The target is a YCII-related domain-containing protein from Persicobacter.

Target sequence: MKDYMILIFPEGSPEKHQPEQGGNDNISDIGRYLEKLSLQGHLKEAQPFDPGAVTIRGSQGDFEVTSIPPNEVDSAGYYIITAENMQEAVNIAKNDPRFNQGKWRMEIRSVMQIEGIDDEAAIIDNSLE

Starting binder sequence: SEEEEILELAREYRKKGVMVLIAIMYALGKFGYIPDEVLERIFEEYGLSESEQESVRRFVNYYQELFRRQ

The predicted pose of the binder on its target:
Amino acid sequence: MKDYMILIFPEGSPEKHQPEQGGNDNISDIGRYLEKLSLQGHLKEAQPFDPGAVTIRGSQGDFEVTSIPPNEVDSAGYYIITAENMQEAVNIAKNDPRFNQGKWRMEIRSVMQIEGIDDEAAIIDNSLE
Amino acid sequence: SEEEEILELAREYRKKGVMVLIAIMYALGKFGYIPDEVLERIFEEYGLSESEQESVRRFVNYYQELFRRQ
């Protein structure tokens, strides 16, 4: 089992706030899909994003910082799932009922599980090793 | 009632270890809104921090705004 991050983007016009095509319960269908993944042990995390994003590009001494304009596509949120391989991760993602309404793009990345250092993890690793 | 149904769903999900976000999403889709009193009960049952409660309120408000645009 490997971890996969799924970034979720609405596409086309701003469909994320206009679920007009007959489903006024699409979010409950998404909730049920996520419940199923959670109970199967496939869902590690799911969070929506606040609107807006900032990008930084360049190198030391030469940075460019830009914001996503309010009228452009923004990421809706992400999942972290477990799957045996990328093909299974893709198949899990295809079952998301948000694809039943509007146009969506998902970016799926394998996440390396590297024992690393954050404040809590580093303390635990040093004390146990 | 709708309120009782939402609360029963949240209790069932909490017992199963399902994230509160998923309970909120299901309730919003089914009823189109979640009353503040019901949200406060969900916050208490899941033990959400004040920051998490504020995040849920932003999510609920955002979705309810989208629903009104139908």
């Amino acid at each position: 089992m490997k971890d996969y991050m799924i970034l979720i983007f609405p596409e086309g016009s701003p469909e994320k706030h206009q679920p007009e095509q007959g489903g006024n319960d699409n979010i409950s269908d998404i909730g049920r899909y996520l419940e199923k993944l959670s109970l199967q042990g496939h869902l590690k995390e799911a969070q929506p994003f606040d609107p807006g994003a900032v990008t930084i590009r360049g190198s030391q001494g030469d940075f460019e910082v830009t914001s996503i304009p309010p009228n452009e596509v923004d990421s809706a949120g992400y999942y972290i799932i477990t799957a045996e391989n990328m093909q299974e991760a893709v198949n899990i993602a295809k079952n998301d009922p948000r694809f039943n309404q509007g146009k969506w793009r998902m970016e799926i990345r394998s996440v390396m599980q590297i024992e690393g250092i954050d404040d809590e993890a580093a303390i635990i690793d040093n004390s146990l090793e | 009632s709708e309120e009782e149904e939402i609360l029963e769903l949240a209790r069932e999900y909490r017992k199963k270890g399902v994230m509160v976000l998923i309970a909120i999403m299901y309730a919003l889709g089914k009823f189109g809104y979640i009353p503040d009193e019901v949200l406060e009960r969900i916050f208490e049952e899941y033990g959400l921090s004040e920051s998490e409660q504020e995040s849920v309120r932003r999510f609920v408000n955002y979705y309810q705004e989208l629903f009104r645009r139908q």

All structures and binding outcomes here are computational predictions, and none has been measured.

## Candidate 1

The starting binder is the template, and remains so unless a candidate improves on it. The substitution L21→I alters a leucine in its second helix that rests against target P48. Our calculations indicate that this disfavors complex formation, and they yield no reliable bound structure. Isoleucine is equally hydrophobic but branches nearer the backbone, so shape probably matters here.

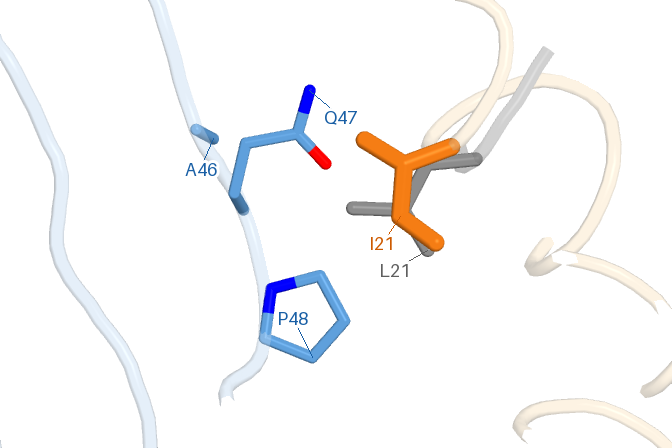
L21→I near target A46, Q47 and P48, with the old side chain in gray, the new one in orange and target residues in blue. Throughout, dashed lines are the polar contacts of just the one model drawn; the text follows the consensus of the predictions, so the two can differ.

## Candidate 2

R58→Y replaces an arginine in the binder's fourth helix that forms a salt bridge with target D50. Carrying it, the binder is predicted to bind worse than the template, and its placement becomes uncertain. Tyrosine can donate a hydrogen bond, but lacks the positive charge that likely suits this aspartate.

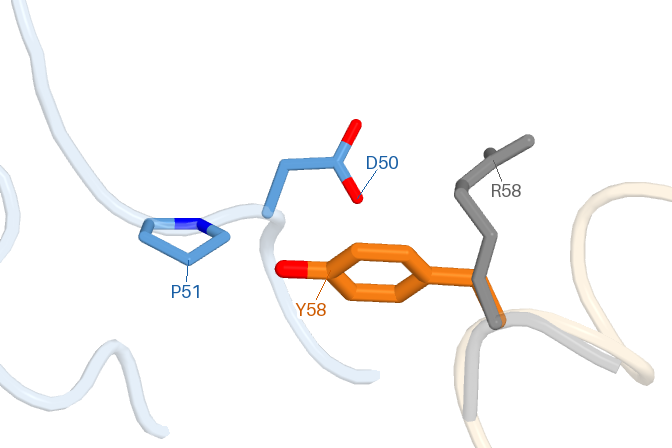
R58→Y beside target D50 and P51.

## Candidate 3

L21→K puts lysine in place of the leucine touching target P48. Compared with the template, it produces much looser predicted binding, with no dependable docking arrangement. Burying a charge against a nonpolar proline ring would be costly.

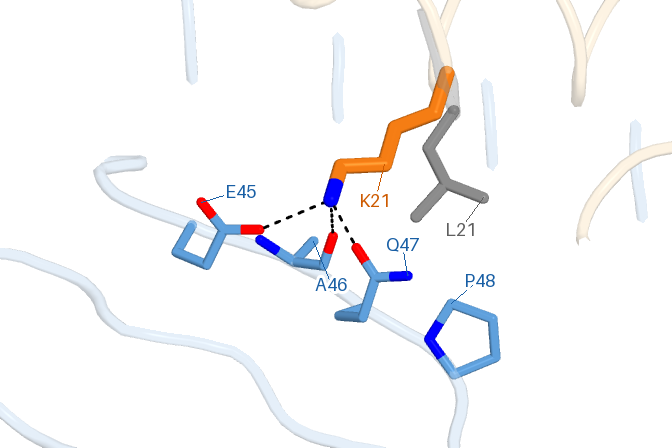
L21→K alongside target E45 through P48.

## Candidate 4

L21→Y tries an aromatic ring at the same contact with target P48. In the model, this strongly disfavors binding and leaves the complex unresolved. Aromatic rings often stack well on proline, but with three different replacements faring poorly, this space seems fitted to leucine.

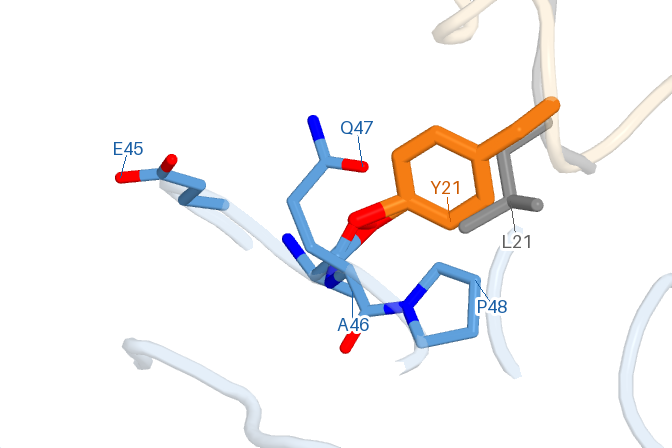
L21→Y alongside target E45 through P48.

## Candidate 5

L21→I/R58→F/Y63→R/R69→L alters the contacts with target P48, D50 and I27, respectively, plus an arginine with no steady partner. The modelled variant is seemingly a far weaker binder and has no well-defined position. L21→I is unfavorable alone, and losing the salt bridge probably adds to the cost.

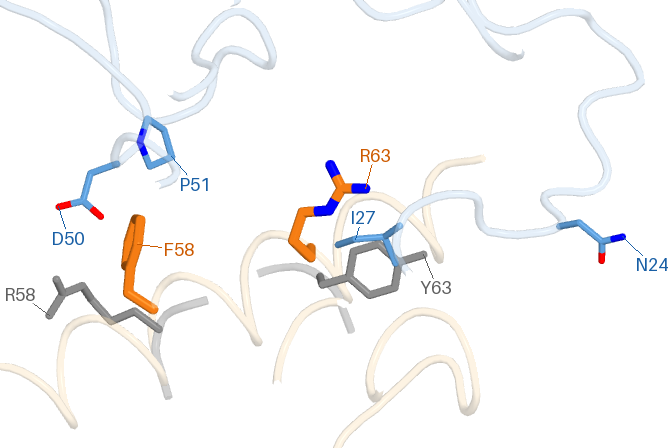
Y63→R and R58→F with target N24, I27, D50 and P51.

## Candidate 6

Y63→V shrinks a fourth-helix tyrosine that leans on target I27. From what the model says, it likely has little effect on binding, and the template is kept. Valine still reaches I27, while binder L21 gains contact with target A46. A small hydrophobic group appears sufficient here.

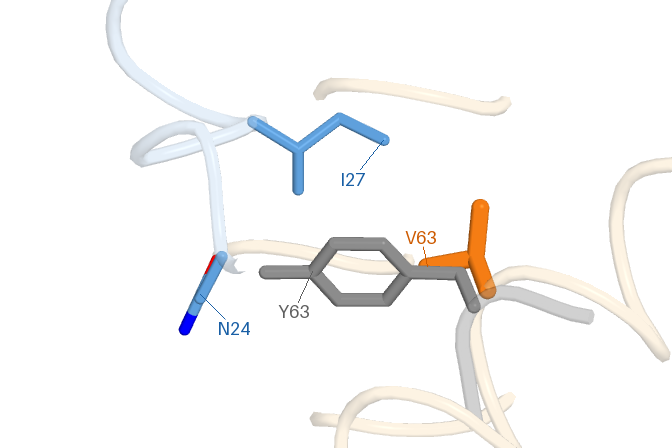
Y63→V near target N24 and I27.

## Candidate 7

In V18→A/Y62→M/Y63→L/L66→I, binder V18 touches target L39, Y62 has no consistent partner, Y63 meets target I27, and L66 grazes target Q18 and P19. The calculations indicate that the set disfavors association, giving no trustworthy complex. Alanine may be too short to cover L39, though the four effects cannot be separated.

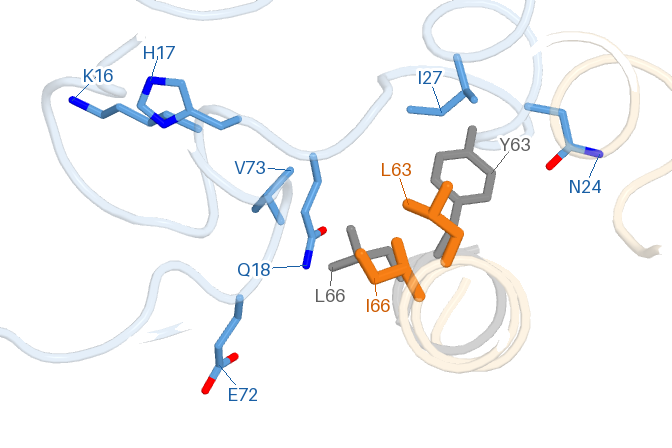
Y63→L and L66→I among target residues including Q18, N24 and I27.

## Candidate 8

M19→Q/L28→N/Y63→V/R69→A changes a loop methionine lying against target E45, two residues touching target I27, and the unengaged R69. With these, the binder is expected to bind far worse, and the model cannot place it securely. Since Y63→V is tolerated alone, suspicion falls on the polar replacements for M19 and L28.

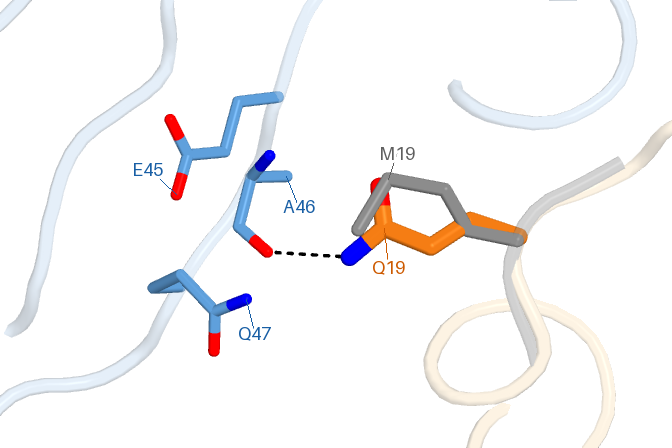
M19→Q beside target E45, A46 and Q47.

## Candidate 9

F59→N replaces a fourth-helix phenylalanine that spans target I27 and P48. The result is much looser computed binding, without a credible bound orientation. A small, polar asparagine presumably cannot fill the nonpolar gap between those two residues.

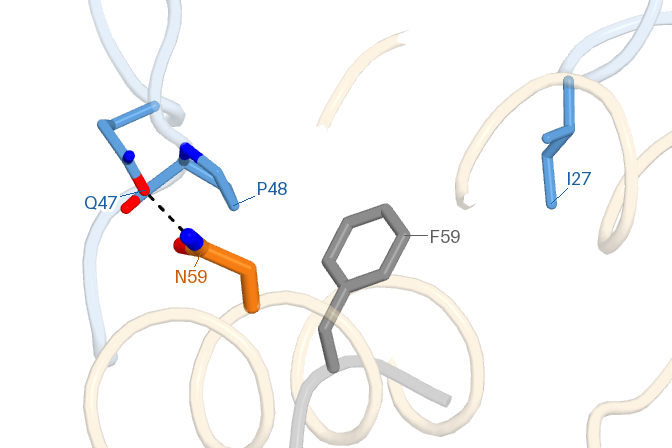
F59→N with target I27, Q47 and P48.

## Candidate 10

Y13→G/M19→Q/L21→R/I22→F changes four interface residues. Binder Y13 hydrogen-bonds to target E35, M19 and L21 meet target E45 and P48, and I22 nestles against target G31, L34 and E35. The combination is predicted to disfavor binding strongly, and no clear complex emerges. Arginine at position 21 echoes the lysine tried there, while glycine removes a hydrogen bond and may destabilize the first helix.

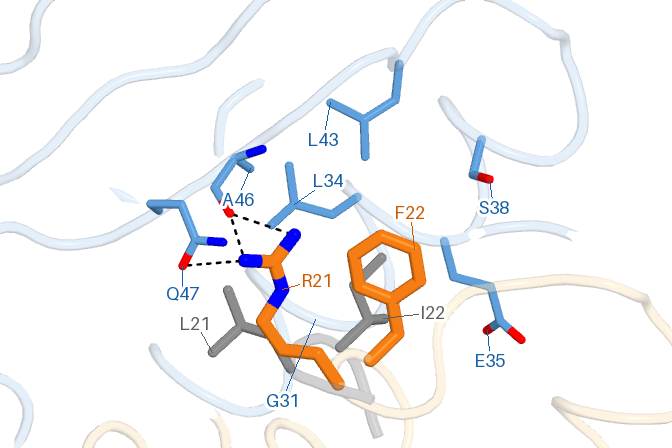
I22→F and L21→R among target residues including G31, L34, E35 and A46.

## Candidate 11

V18→W/I22→V/Y63→W/Q70→R alters the contacts with target L39, the G31/L34/E35 patch and I27, plus a terminal glutamine that brushes target G23. Modelled with the target, this variant looks far weaker, and its binding mode is uncertain. The tryptophans may crowd the interface while valine underfills it, but no change is isolated.

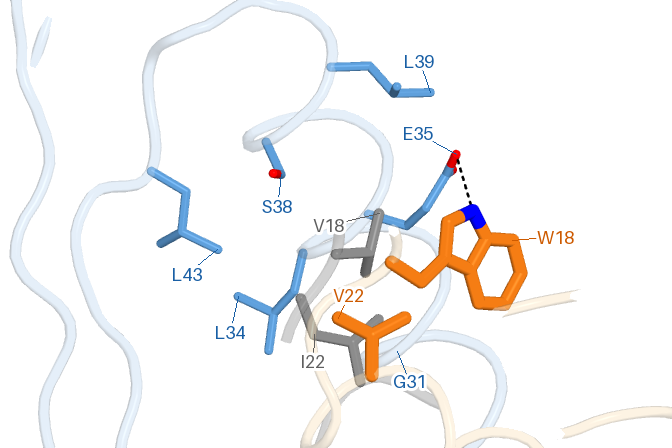
I22→V and V18→W near target G31, L34, E35, S38, L39 and L43.

## Candidate 12

R58→M swaps the arginine paired with target D50 for a flexible, uncharged side chain. The model suggests that this greatly diminishes binding and offers no firm placement. Together with the tyrosine result, this points to charge as the valuable feature.

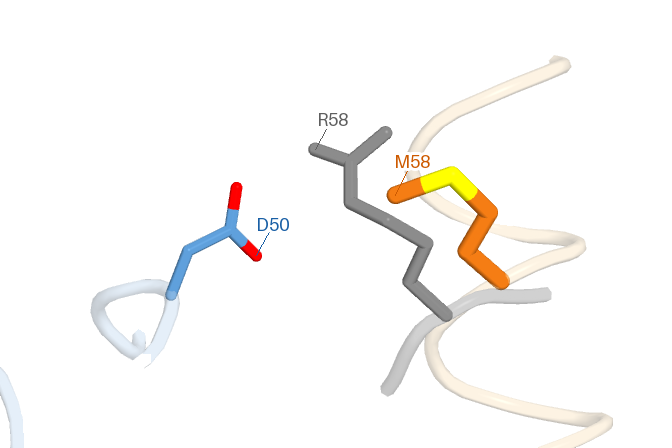
R58→M beside target D50.

## Candidate 13

In M25→N/L28→A/Y63→D/F67→K, binder M25 covers target I27, I30 and L34, L28 and Y63 also touch I27, and F67 meets target N24. Our calculations indicate that complex formation is heavily disfavored, with no convincing structure. Stripping so much nonpolar surface from around I27 is a plausible cause.

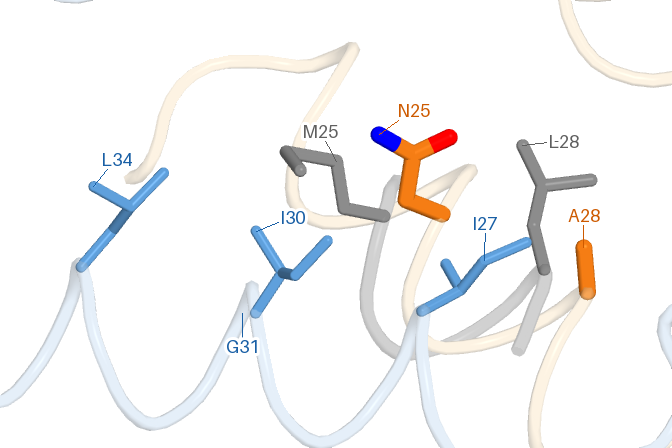
M25→N and L28→A facing target I27, I30, G31 and L34.

## Candidate 14

M19→K places a positive charge where methionine lies against target E45. Carrying it, the binder is predicted to bind worse and cannot be docked reliably. A salt bridge might seem within reach, but methionine's nonpolar contact along the target strand may be worth more.

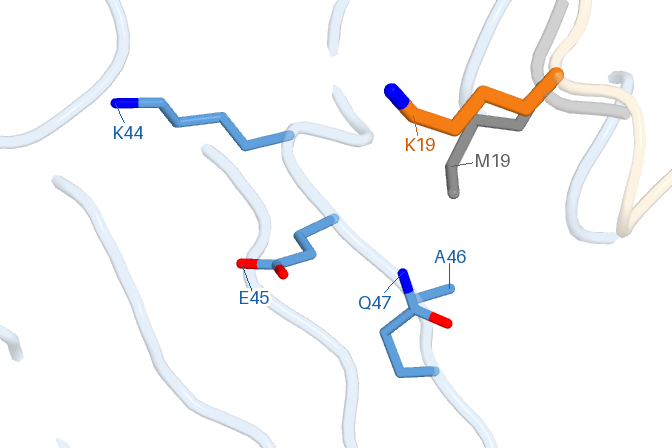
M19→K next to target K44 through Q47.

## Candidate 15

M25→L/R58→E/Q64→D/L66→Q changes the methionine over target I27, I30 and L34, the partner of target D50, an unengaged glutamine, and the leucine skimming target Q18 and P19. It produces far looser modelled binding and an ill-defined complex. Glutamate could repel D50, so this says little about leucine at position 25.

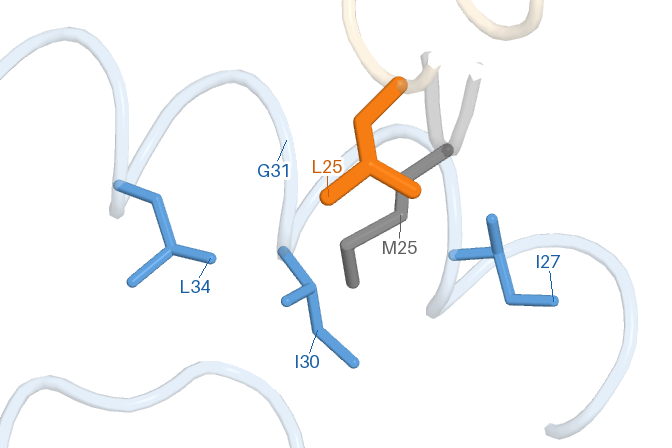
M25→L facing target I27, I30, G31 and L34.

## Candidate 16

Y26→V shortens a second-helix tyrosine that lies across target S28 and R32. The substitution favors binding in the model, and this candidate becomes the template. Valine keeps the R32 contact and trades S28 for G31. Glycine has no side chain, so a compact residue opposite it may let the two helices sit closer.

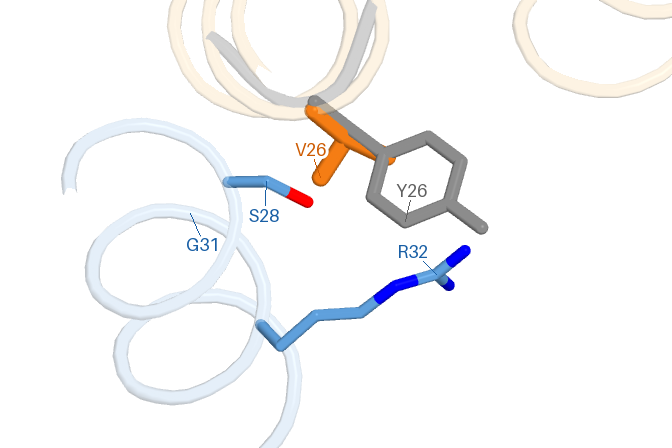
Y26→V with target S28, G31 and R32.

## Candidate 17

K30→E reverses the charge of a second-helix lysine that only grazes target S28. The modelled variant is seemingly a stronger binder and takes over as the template. E30 forms a salt bridge with target R32, plausibly turning repulsion into attraction. Elsewhere, binder K16 gains a salt bridge to target E35, while binder Y62 loses a hydrogen bond that the previous template made to target D50.

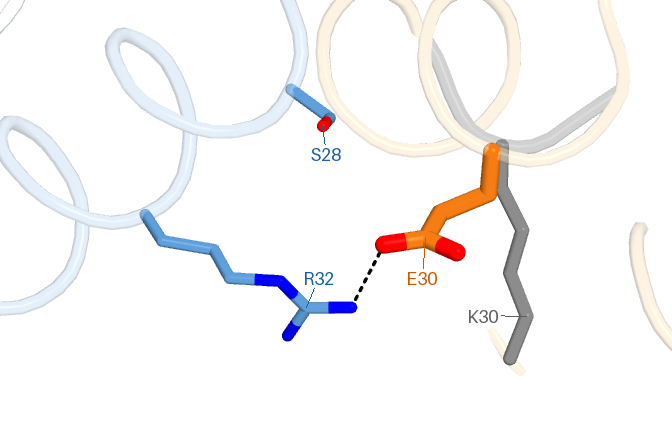
K30→E near target S28 and R32.

## Candidate 18

I22→L/E30→D/G47→A/R58→A changes the isoleucine on target G31, L34 and E35, the partners of target R32 and D50, and a loop glycine with no steady contact. According to the model, it likely diminishes binding, so the template stays. D30 keeps the R32 bridge and hydrogen-bonds to target S28, and binder V18 gains contact with target E35. However, L22 retains only L34, and neither alanine engages the target. Poorer packing and the missing D50 bridge probably outweigh the gains.

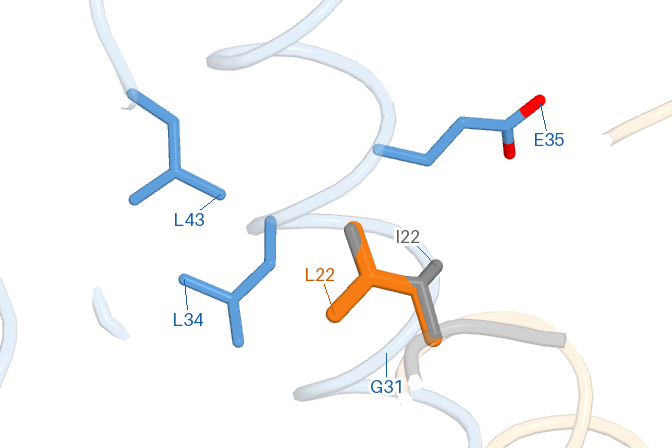
I22→L with target G31, L34, E35 and L43.

## Candidate 19

A23→L/Y33→E/Y46→F/F67→R changes three residues with no steady target contact and the phenylalanine on target N24. Our calculations indicate that it favors complex formation, making it the new template. The first three positions remain unengaged, and R67 only brushes target E20 and D25. Binder L21 gains target A46 and binder Y63 hydrogen-bonds to D25, while the bridge from binder K16 to target E35 disappears. Arginine may suit its acidic neighbors, but the contacts do not clearly explain the gain or single out a substitution.

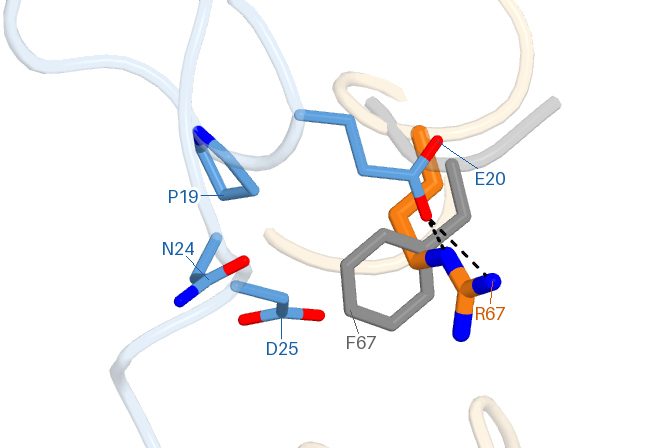
F67→R near target P19, E20, N24 and D25.

## The final design and the target's preferences

The best design is candidate 19, which carries A23→L/Y26→V/K30→E/Y33→E/Y46→F/F67→R. It is predicted to bind far better than the starting binder, with a confidently modelled interface.

Final binder sequence: SEEEEILELAREYRKKGVMVLILIMVALGEFGEIPDEVLERIFEEFGLSESEQESVRRFVNYYQELRRRQ

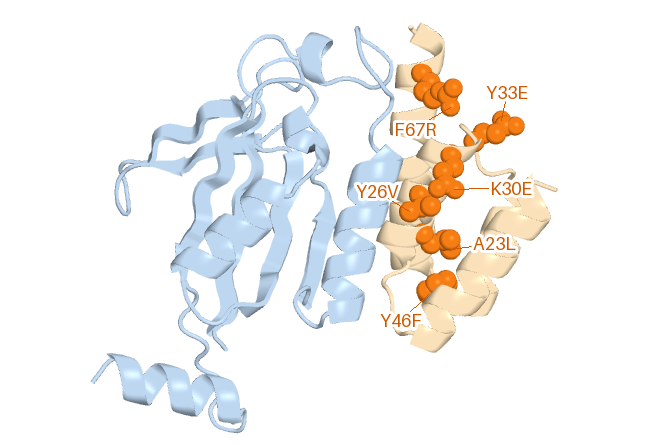
The whole final complex, with the target in pale blue, the binder in pale orange and side chains that differ from the start as orange spheres.

The predictions favor a closely fitted hydrophobic center over the target helix bearing I27, G31 and L34 and the strand bearing P48. Single substitutions support keeping leucine at binder position 21, phenylalanine at 59 and methionine at 19, and choosing valine over tyrosine at 26. Binder I22 and M25 fill out this center, Y13 hydrogen-bonds to target E35, and K16 and V18 cover target L39, although none of these was tested alone. Binder position 63 accepts either tyrosine or valine against target I27.

At the edges, the predictions favor complementary charges: arginine at binder position 58 for target D50, and glutamate at 30 for target R32. They argue against removing the R58 charge, putting polar or charged groups into the nonpolar center, and reshaping L21, even to its isomer isoleucine.